# Antibody Fv mutations against a DUF1311 domain-containing protein

A lone serine, flanked by three glycines on either side, marked the site addressed on the DUF1311 domain-containing protein of Parasedimentitalea marina. The surrounding surface was formed by helices and short loops. All structures and outcomes described here were computational predictions, and none came from an assay.

Target sequence: MQADSIDDRRQCIGMSANACMEASPEGFTTIGMMQCIDSEREYWDGQLNQTYKLLKDAYKPQDAELDKMESSAPRMGPALRDMQRSWIAYRDATCDFEQSQWGGGSGGGPAVLSCLLRLTAFQSIFLLQTWSGE

Starting antibody Fv: VH: QVQLVQSGAELKKPGASVKLSCKASGYTSTYGSVSWVKQATGQGLEWIGEIWPFRGLTYYNEKFKGRATLTADKSTSTAYMELRSLRSEDSAVYFCARLDIKTVSEIWGTGTTVTVSS VL: DIQMTQSPSSLSASVGDRVTITCKASDHVGIYLAWYQQKPGQAPRLLISGASYLQTGVPSRFSGSGTGKDYTLTISSLQPEDFATYYCQQGFKSPKTFGGGTKVEIK

A model of the two together, with the target as the first chain:
């Protein structure tokens, strides 16, 4: 099983972006780096959304059973949604902060996309581990 | 190919405001910046500022910060520059330029002429 | 602000000549240096980004070099279509400043 641990999965972050940037001389220009980083960010975003949907769909019948029992137990669907909304706010604020460190220079573009890549990949790995019971 | 379509020429009086638009004709990423550049007749290029549409982050040349406002509408792929309190020295051609990270290119509009006269 | 001093402000040269335009920054700008070509009545055209990386569709007679504060655009064999004004621009820090331009005239 490839990437079976949290450390193994985290070590995959950035690999395709780096390979993309190394594939051509312009891959190390500002806009070339942004394209390569954004391409991997899109991959992790797709993985995140797929796993989020799996979790949401799995929790829906479980929450319905708790409703039938009139249980006071916390519902998993709303908790998942509230967590993800808070994560989006955190991601955006953190990456705005990292872009600001570049003083408006062109290096800010790759910096904000690198931050978005990293945080999206971390969240994707977290939801995947939640889904698989790891 | 992506093209930038800029709004038409403007004739304004001193003290008025103008809002220029710059629309991308095809799909563009919200992570590419849009820059605005001024060129008065027979003069060089002067950077006004830029906007990063994803979060609306803006940077301004301090010469324009009190009078210029950059905005973007991600749903229509259109960037705007509003310049207030117009002066005769604001008469110029105003260009927009967009980083298109999908094609790894910088795309320029054809410019909008603003004339400020009494 | 980082000032960009471009020289010469104008030059005349013959077809086939090697032309060199220089751009000096008041502070280090690293790789964040671009060169633009502008013909009368047209928008600027990006020729070189990252100090030395030629844009798609730009003839190989154009080259850029330099690091730190001192940058050079070279046209190895001037052609009639190279009549234009050339600008450098730094993108290292806001505001992203242009050089004053160099007008190249063909004899």
């Amino acid at each position: 099983m490839q990437a079976d641990s949290i450390d193994d999965r985290r070590q995959c972050i950035g690999m395709s972006a780096n390979a993309c940037m190394e594939a051509s001389p312009e891959g190390f220009t500002t806009i070339g780096m942004m394209q390569c980083i954004d391409s991997e960010r899109e991959y992790w975003d797709g993985q995140l959304n797929q796993t989020y949907k799996l979790l949401k769909d799995a929790y829906k019948p479980q929450d319905a059973e708790l409703d039938k029992m009139e249980s006071s137990a916390p519902r998993m669907g709303p908790a998942l949604r509230d967590m993800q909304r808070s994560w989006i706010a955190y991601r955006d604020a953190t990456c705005d902060f990292e872009q600001s460190q570049w003083g408006g220079g062109s290096g800010g573009g790759p910096a904000v996309l690198s931050c978005l890549l990293r945080l999206t990949a971390f969240q994707s790995i977290f939801l995947l581990q939640t889904w698989s019971g790891e | 190919q992506v093209q930038l379509v800029q709004s038409g020429a403007e004739l304004k009086k001193p003290g008025a405001s103008v809002k220029l638009s710059c629309k991308a004709s095809g799909y563009t990423s919200t992570y590419g910046s849009v820059s605005w550049v001024k060129q008065a007749t027979g003069q060089g290029l002067e950077w006004i500022g830029e906007i990063w549409p994803f979060r609306g982050l803006t940077y301004y040349n301090e010469k324009f910060k009190g009078r210029a406002t950059l905005t973007a509408d991600k749903s229509t792929s259109t960037a705007y520059m509003e310049l207030r309190s117009l002066r005769s020295e604001d008469s110029a051609v105003y260009f927009c330029a967009r980083l298109d990270i999908k094609t790894v290119s910088e795309i320029w509009g054809t410019g909008t002429t603003v004339t400020v006269s009494s | 602000d980082i000032q960009m001093t471009q020289s010469p402000s104008s030059l005349s040269a013959s077809v086939g000549d090697r032309v060199t335009i220089t751009c000096k920054a008041s502070d280090h700008v690293g790789i964040y240096l671009a060169w633009y070509q502008q013909k009368p009545g047209q928008a600027p055209r990006l020729l070189i980004s990252g100090a030395s990386y030629l844009q798609t569709g730009v003839p190989s007679r154009f080259s850029g070099s330099g690091t730190g504060k001192d940058y050079t655009l070279t046209i190895s064999s001037l052609q009639p279509e190279d009549f234009a004004t050339y600008y450098c621009q730094q993108g290292f820090k806001s505001p992203k400043t242009f050089g004053g331009g160099t007008k190249v005239e063909i004899k």

Numbering was sequential along each chain. Antibody residues are labelled heavy-chain or light-chain, and the baseline was the best design at the start of each round.

Round 1. Binding after mutation of heavy-chain valine 104 to leucine was predicted to be far weaker. The valine, in CDR-H3, had rested against target Ile31 and Gln35, whereas the variant could not be placed reliably on the target. Leucine is also hydrophobic but branches farther from the backbone, so shape may have mattered, although no contacts were available to confirm this.

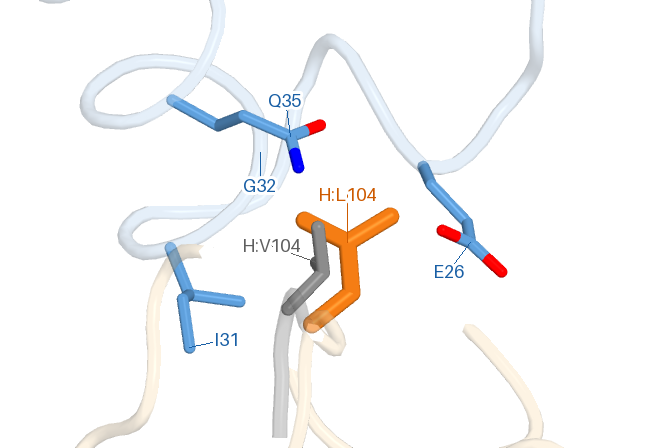
Heavy-chain valine 104 to leucine near target Glu26, Ile31, Gly32 and Gln35, with the old side chain gray, the new one orange and target residues blue. Here and below, any dashes link polar atoms that lie close in one sampled model; a bond that most other predictions lack is treated as absent in the text.

Round 2. With light-chain tyrosine 53 mutated to phenylalanine, the modelled complex appeared about as stable as the baseline. Either ring lay against target Pro25 and Thr29, suggesting that the hydroxyl contributed little at this CDR-L2 position. The tyrosine was retained.

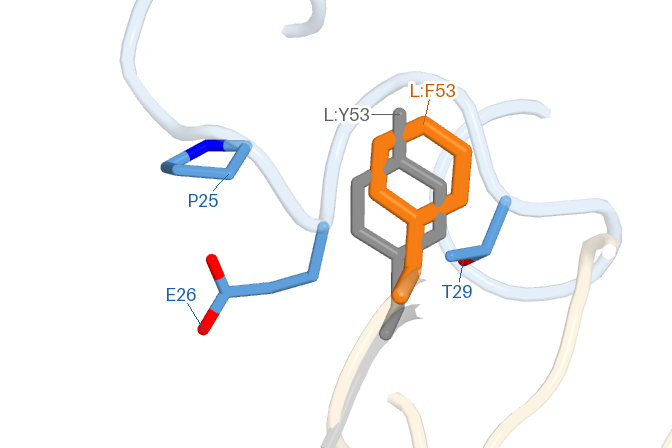
Light-chain tyrosine 53 to phenylalanine, with target Pro25, Glu26 and Thr29.

Round 3. Mutation of light-chain isoleucine 31 to asparagine was predicted to be roughly equivalent to the baseline. The CDR-L1 isoleucine had only grazed target Phe28, and the asparagine made no consistent contact, so there was probably little to lose. Elsewhere, light-chain Thr56 gained a hydrogen bond to target Glu26. The mutation was not kept.

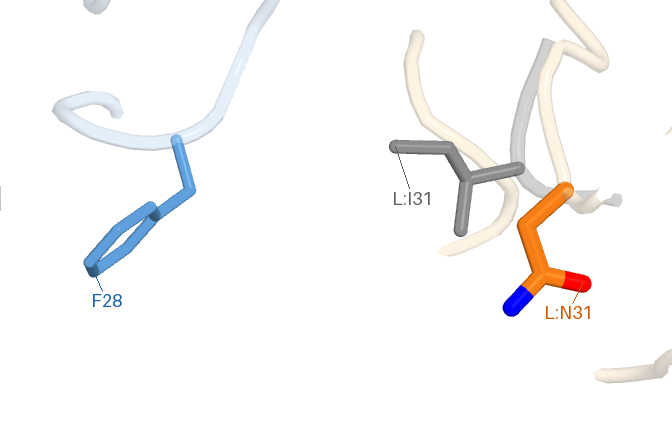
Light-chain isoleucine 31 to asparagine, with target Phe28.

Round 4. Changing heavy-chain tyrosine 59 to lysine was predicted to make the antibody hold the target far less tightly. The CDR-H2 tyrosine had lain against target Gly104, and the variant had no dependable binding position. Glycine leaves the backbone exposed, which plausibly suited a flat ring better than a flexible, charged side chain.

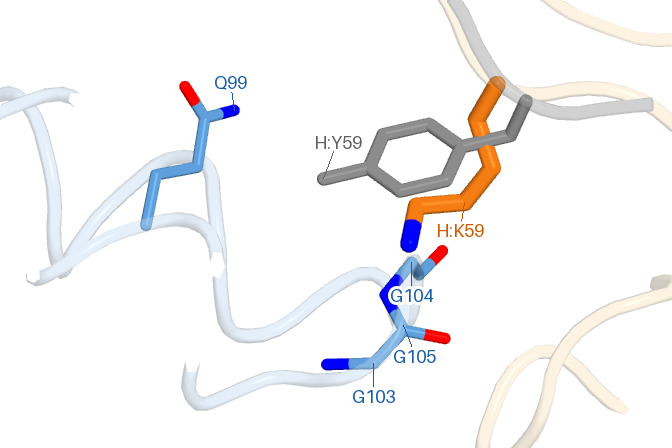
Heavy-chain tyrosine 59 to lysine, overlaid on the earlier design's pose, with target Gln99, Gly103, Gly104 and Gly105.

Round 5. Predicted binding after mutation of light-chain glycine 91 to glutamine was stronger. The CDR-L3 glycine had hydrogen-bonded through its backbone to both the backbone and side chain of target Ser106, and the glutamine kept only the backbone pairing. These contacts did not explain the gain, although later models showed the glutamine also touching the serine and hydrogen-bonding further to it. This variant became the baseline.

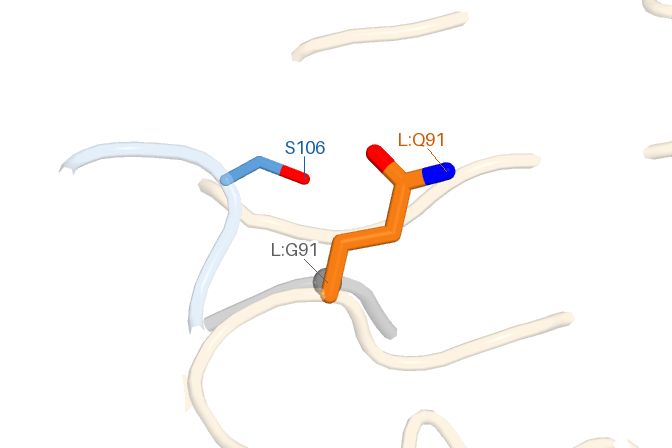
Light-chain glycine 91 to glutamine, with target Ser106.

Round 6. Carrying heavy-chain tyrosine 31 to serine, tryptophan 52 to glutamate and serine 105 to aspartate, the modelled complex appeared far less stable than the baseline. Heavy-chain Tyr31 had covered target Arg41, Leu113 and Leu116, and heavy-chain Trp52 had covered target Met34 and Gly109. Heavy-chain Ser105 had merely brushed target Ile31. The variant settled into no reliable arrangement. Removing aromatic rings and adding negative charge near an acidic surface were both plausible causes, but could not be separated.

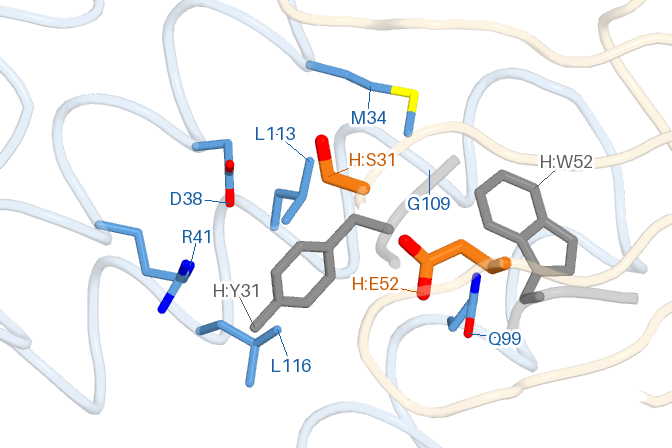
Heavy-chain tyrosine 31 to serine and tryptophan 52 to glutamate, with target Met34, Asp38, Arg41, Gln99, Gly109, Leu113 and Leu116.

Round 7. Relative to the baseline, heavy-chain leucine 57 to arginine, together with light-chain glutamine 55 to leucine and threonine 56 to glycine, gave stronger predicted binding. Heavy-chain residue 57 traded contact with target Gln99 for a salt bridge to Asp96 and contact with Ser100, while heavy-chain Arg55 lost its salt bridges to target Asp92 and Asp96. Neither original light-chain residue had engaged the target consistently; now the leucine met target Thr29 and the glycine skimmed Glu26. Heavy-chain Phe54 and Leu99 also packed more widely. No single mutation could be credited, and all three were carried forward.

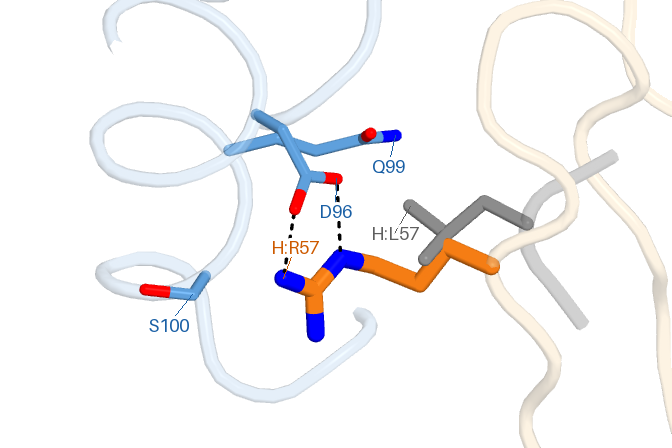
Heavy-chain leucine 57 to arginine, with target Asp96, Gln99 and Ser100.

Round 8. Mutating light-chain serine 94 to aspartate made the antibody grip the target less tightly in the prediction. The CDR-L3 aspartate still touched target Gly104 but lost the serine's backbone hydrogen bond to Gly103. Light-chain Lys96 shifted its hydrogen bond from target Ser106 to the Gly104 backbone, and light-chain Tyr32 left target Gly107. The carboxylate may have disturbed the fit against this uncharged stretch, and the serine stayed.

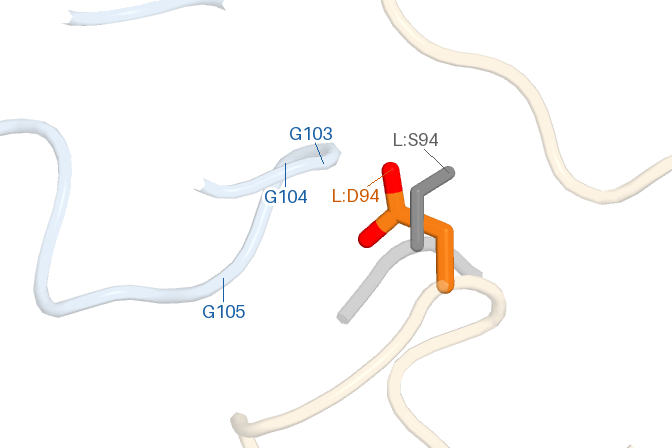
Light-chain serine 94 to aspartate, with target Gly103, Gly104 and Gly105.

Round 9. Binding after mutation of heavy-chain valine 104 to tryptophan was computed to be weaker. The valine had by then nestled among target Glu26, Ile31, Gly32 and Gln35; the tryptophan reached Gly27 and Cys36 but left Ile31. Despite some new packing elsewhere, heavy-chain Trp52 lost target Met34, and heavy-chain Lys102 lost its salt bridge to target Glu42. The site seemed to prefer compact valine, which was retained, but bulk alone was not the explanation, since the smaller leucine had suffered a larger setback.

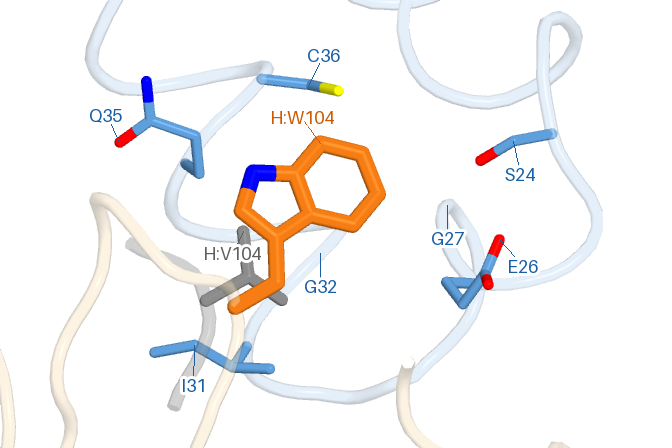
Heavy-chain valine 104 to tryptophan, with target Ser24, Glu26, Gly27, Ile31, Gly32, Gln35 and Cys36.

Round 10. With heavy-chain leucine 99 mutated to tyrosine, the predicted complex appeared about as stable as the baseline. Both side chains met target Ile31 and Met34, suggesting that this CDR-H3 position accepted either kind of nonpolar surface. Heavy-chain Trp52 lost contact with target Met34, and light-chain Lys96 lost its hydrogen bond to target Ser106, without evident cost. The leucine remained.

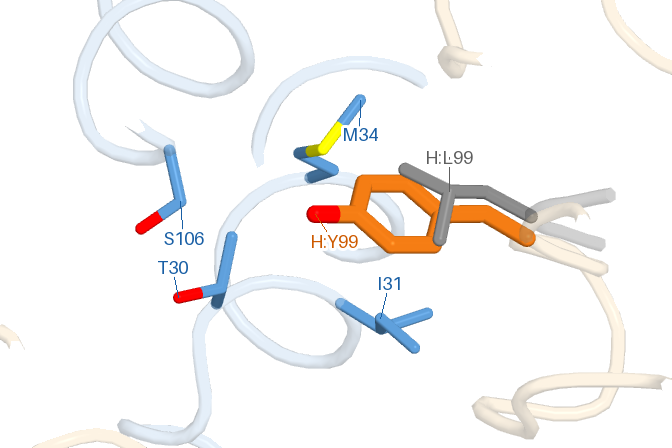
Heavy-chain leucine 99 to tyrosine, with target Thr30, Ile31, Met34 and Ser106.

Round 11. Against the baseline, heavy-chain tyrosine 31 to lysine and isoleucine 101 to valine, combined with light-chain glutamine 91 to methionine, gave far weaker predicted binding. The CDR-H1 lysine formed a salt bridge with target Asp38 and still touched Leu113, but gave up Leu116 and placed positive charge near Arg41. The shorter valine kept target Met34 and gained Gln35, but lost Ile31 and Asp38. The methionine retained only the backbone pairing with target Ser106. Repulsion and lost packing could each have contributed, and none of the mutations was kept.

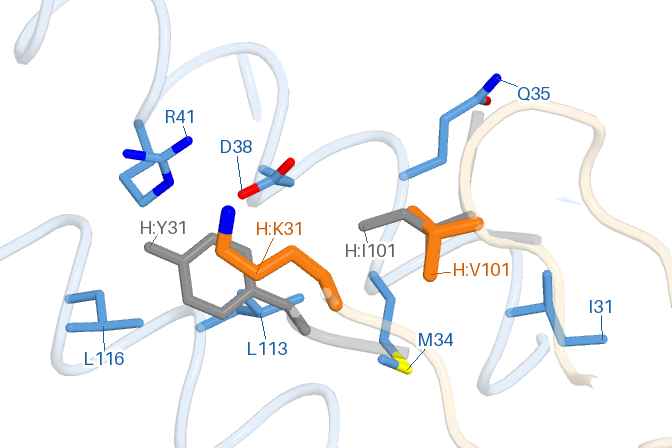
Heavy-chain tyrosine 31 to lysine and isoleucine 101 to valine, with target Ile31, Met34, Gln35, Asp38, Arg41, Leu113 and Leu116.

Round 12. Put simply, heavy-chain arginine 55 to asparagine was predicted to make the antibody stick more tightly. The CDR-H2 arginine had been lying against target Asp92 and Asp96 without salt bridges, whereas the asparagine hydrogen-bonded to Asp96 and Gln99. Heavy-chain Arg57 exchanged its salt bridge for a hydrogen bond to the target Asp96 backbone, and heavy-chain Phe54 lost target Asp92 and Leu116. A short amide apparently suited this spot better than a long, unpaired charge. The variant became the baseline.

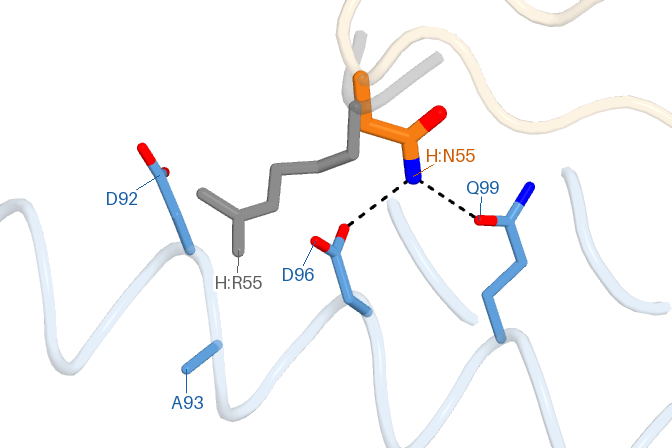
Heavy-chain arginine 55 to asparagine, with target Asp92, Ala93, Asp96 and Gln99.

Round 13. Predicted binding after returning heavy-chain arginine 57 to leucine was about the same. Contact with target Gln99 replaced the arginine's contacts with Ser100 and the Asp96 backbone, and light-chain Ser49 lost its hold on target Thr29 and Thr30. The arginine thus seemed dispensable, at least alongside heavy-chain Asn55, although it stayed in the baseline.

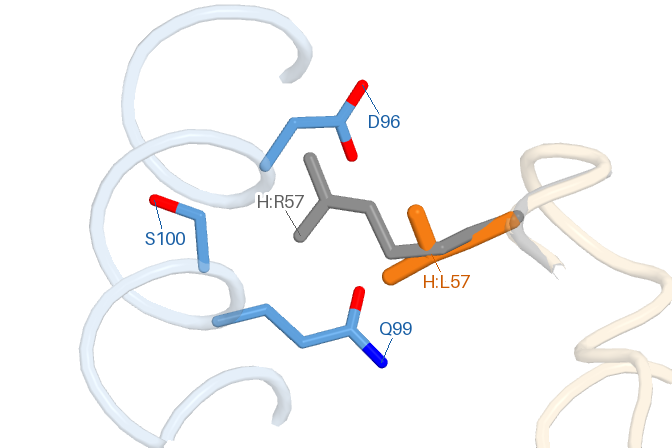
Heavy-chain arginine 57 to leucine, with target Asp96, Gln99 and Ser100.

Round 14. Carrying heavy-chain arginine 57 to histidine, with light-chain tyrosine 53 to tryptophan and serine 94 to histidine, the modelled complex appeared far less stable than the baseline. Heavy-chain His57 touched target Asp96 and hydrogen-bonded to Gln99, leaving Ser100. Light-chain Trp53 kept target Thr29 but exchanged Phe28 for Pro25 and Glu26. Light-chain His94 hydrogen-bonded to the target Gly104 backbone and, like the earlier aspartate, lost the pairing with Gly103. Heavy-chain Leu99 and Val104 also shed contacts, hinting at a broader shift that could not be assigned to one mutation.

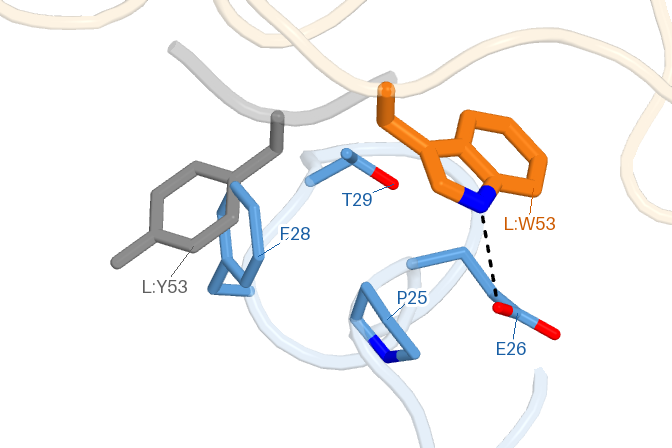
Light-chain tyrosine 53 to tryptophan, with target Pro25, Glu26, Phe28 and Thr29.

The best design was that of round 12, which had a confidently modelled interface and was predicted to bind far better than the starting antibody. It carried heavy-chain Asn55 and Arg57 and light-chain Leu55, Gly56 and Gln91.

Final antibody Fv: VH: QVQLVQSGAELKKPGASVKLSCKASGYTSTYGSVSWVKQATGQGLEWIGEIWPFNGRTYYNEKFKGRATLTADKSTSTAYMELRSLRSEDSAVYFCARLDIKTVSEIWGTGTTVTVSS VL: DIQMTQSPSSLSASVGDRVTITCKASDHVGIYLAWYQQKPGQAPRLLISGASYLLGGVPSRFSGSGTGKDYTLTISSLQPEDFATYYCQQQFKSPKTFGGGTKVEIK

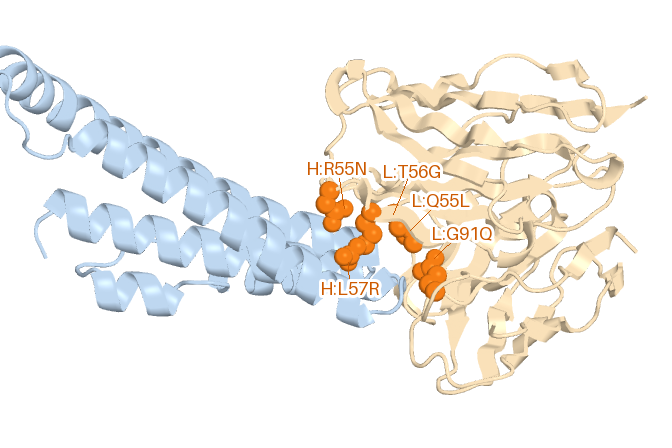
The final complex, with the target pale blue, the antibody pale orange and side chains differing from the start as orange spheres.

Along the target's glycine-rich stretch, the predictions favored light-chain Gln91 at Ser106, light-chain Ser94 pairing with the Gly103 backbone, and the heavy-chain Tyr59 ring against Gly104. On the helix bearing target Ile31 and Met34, they favored compact heavy-chain Val104, accompanied by nonpolar side chains at heavy-chain positions 99 and 101 and a salt bridge from heavy-chain Lys102 to target Glu42. Near target Asp96 and Gln99, a short hydrogen-bonding amide was preferred at heavy-chain position 55. Heavy-chain Tyr31 and Trp52 supplied aromatic cover for largely nonpolar patches, although their importance was tested only in combinations.

Heavy-chain positions 57 and 99 and light-chain positions 31 and 53 each tolerated the single substitution tried there. The predictions argued against leucine or tryptophan at heavy-chain position 104, against charge at heavy-chain position 59 or light-chain position 94, and, less certainly, against positive charge beside target Arg41.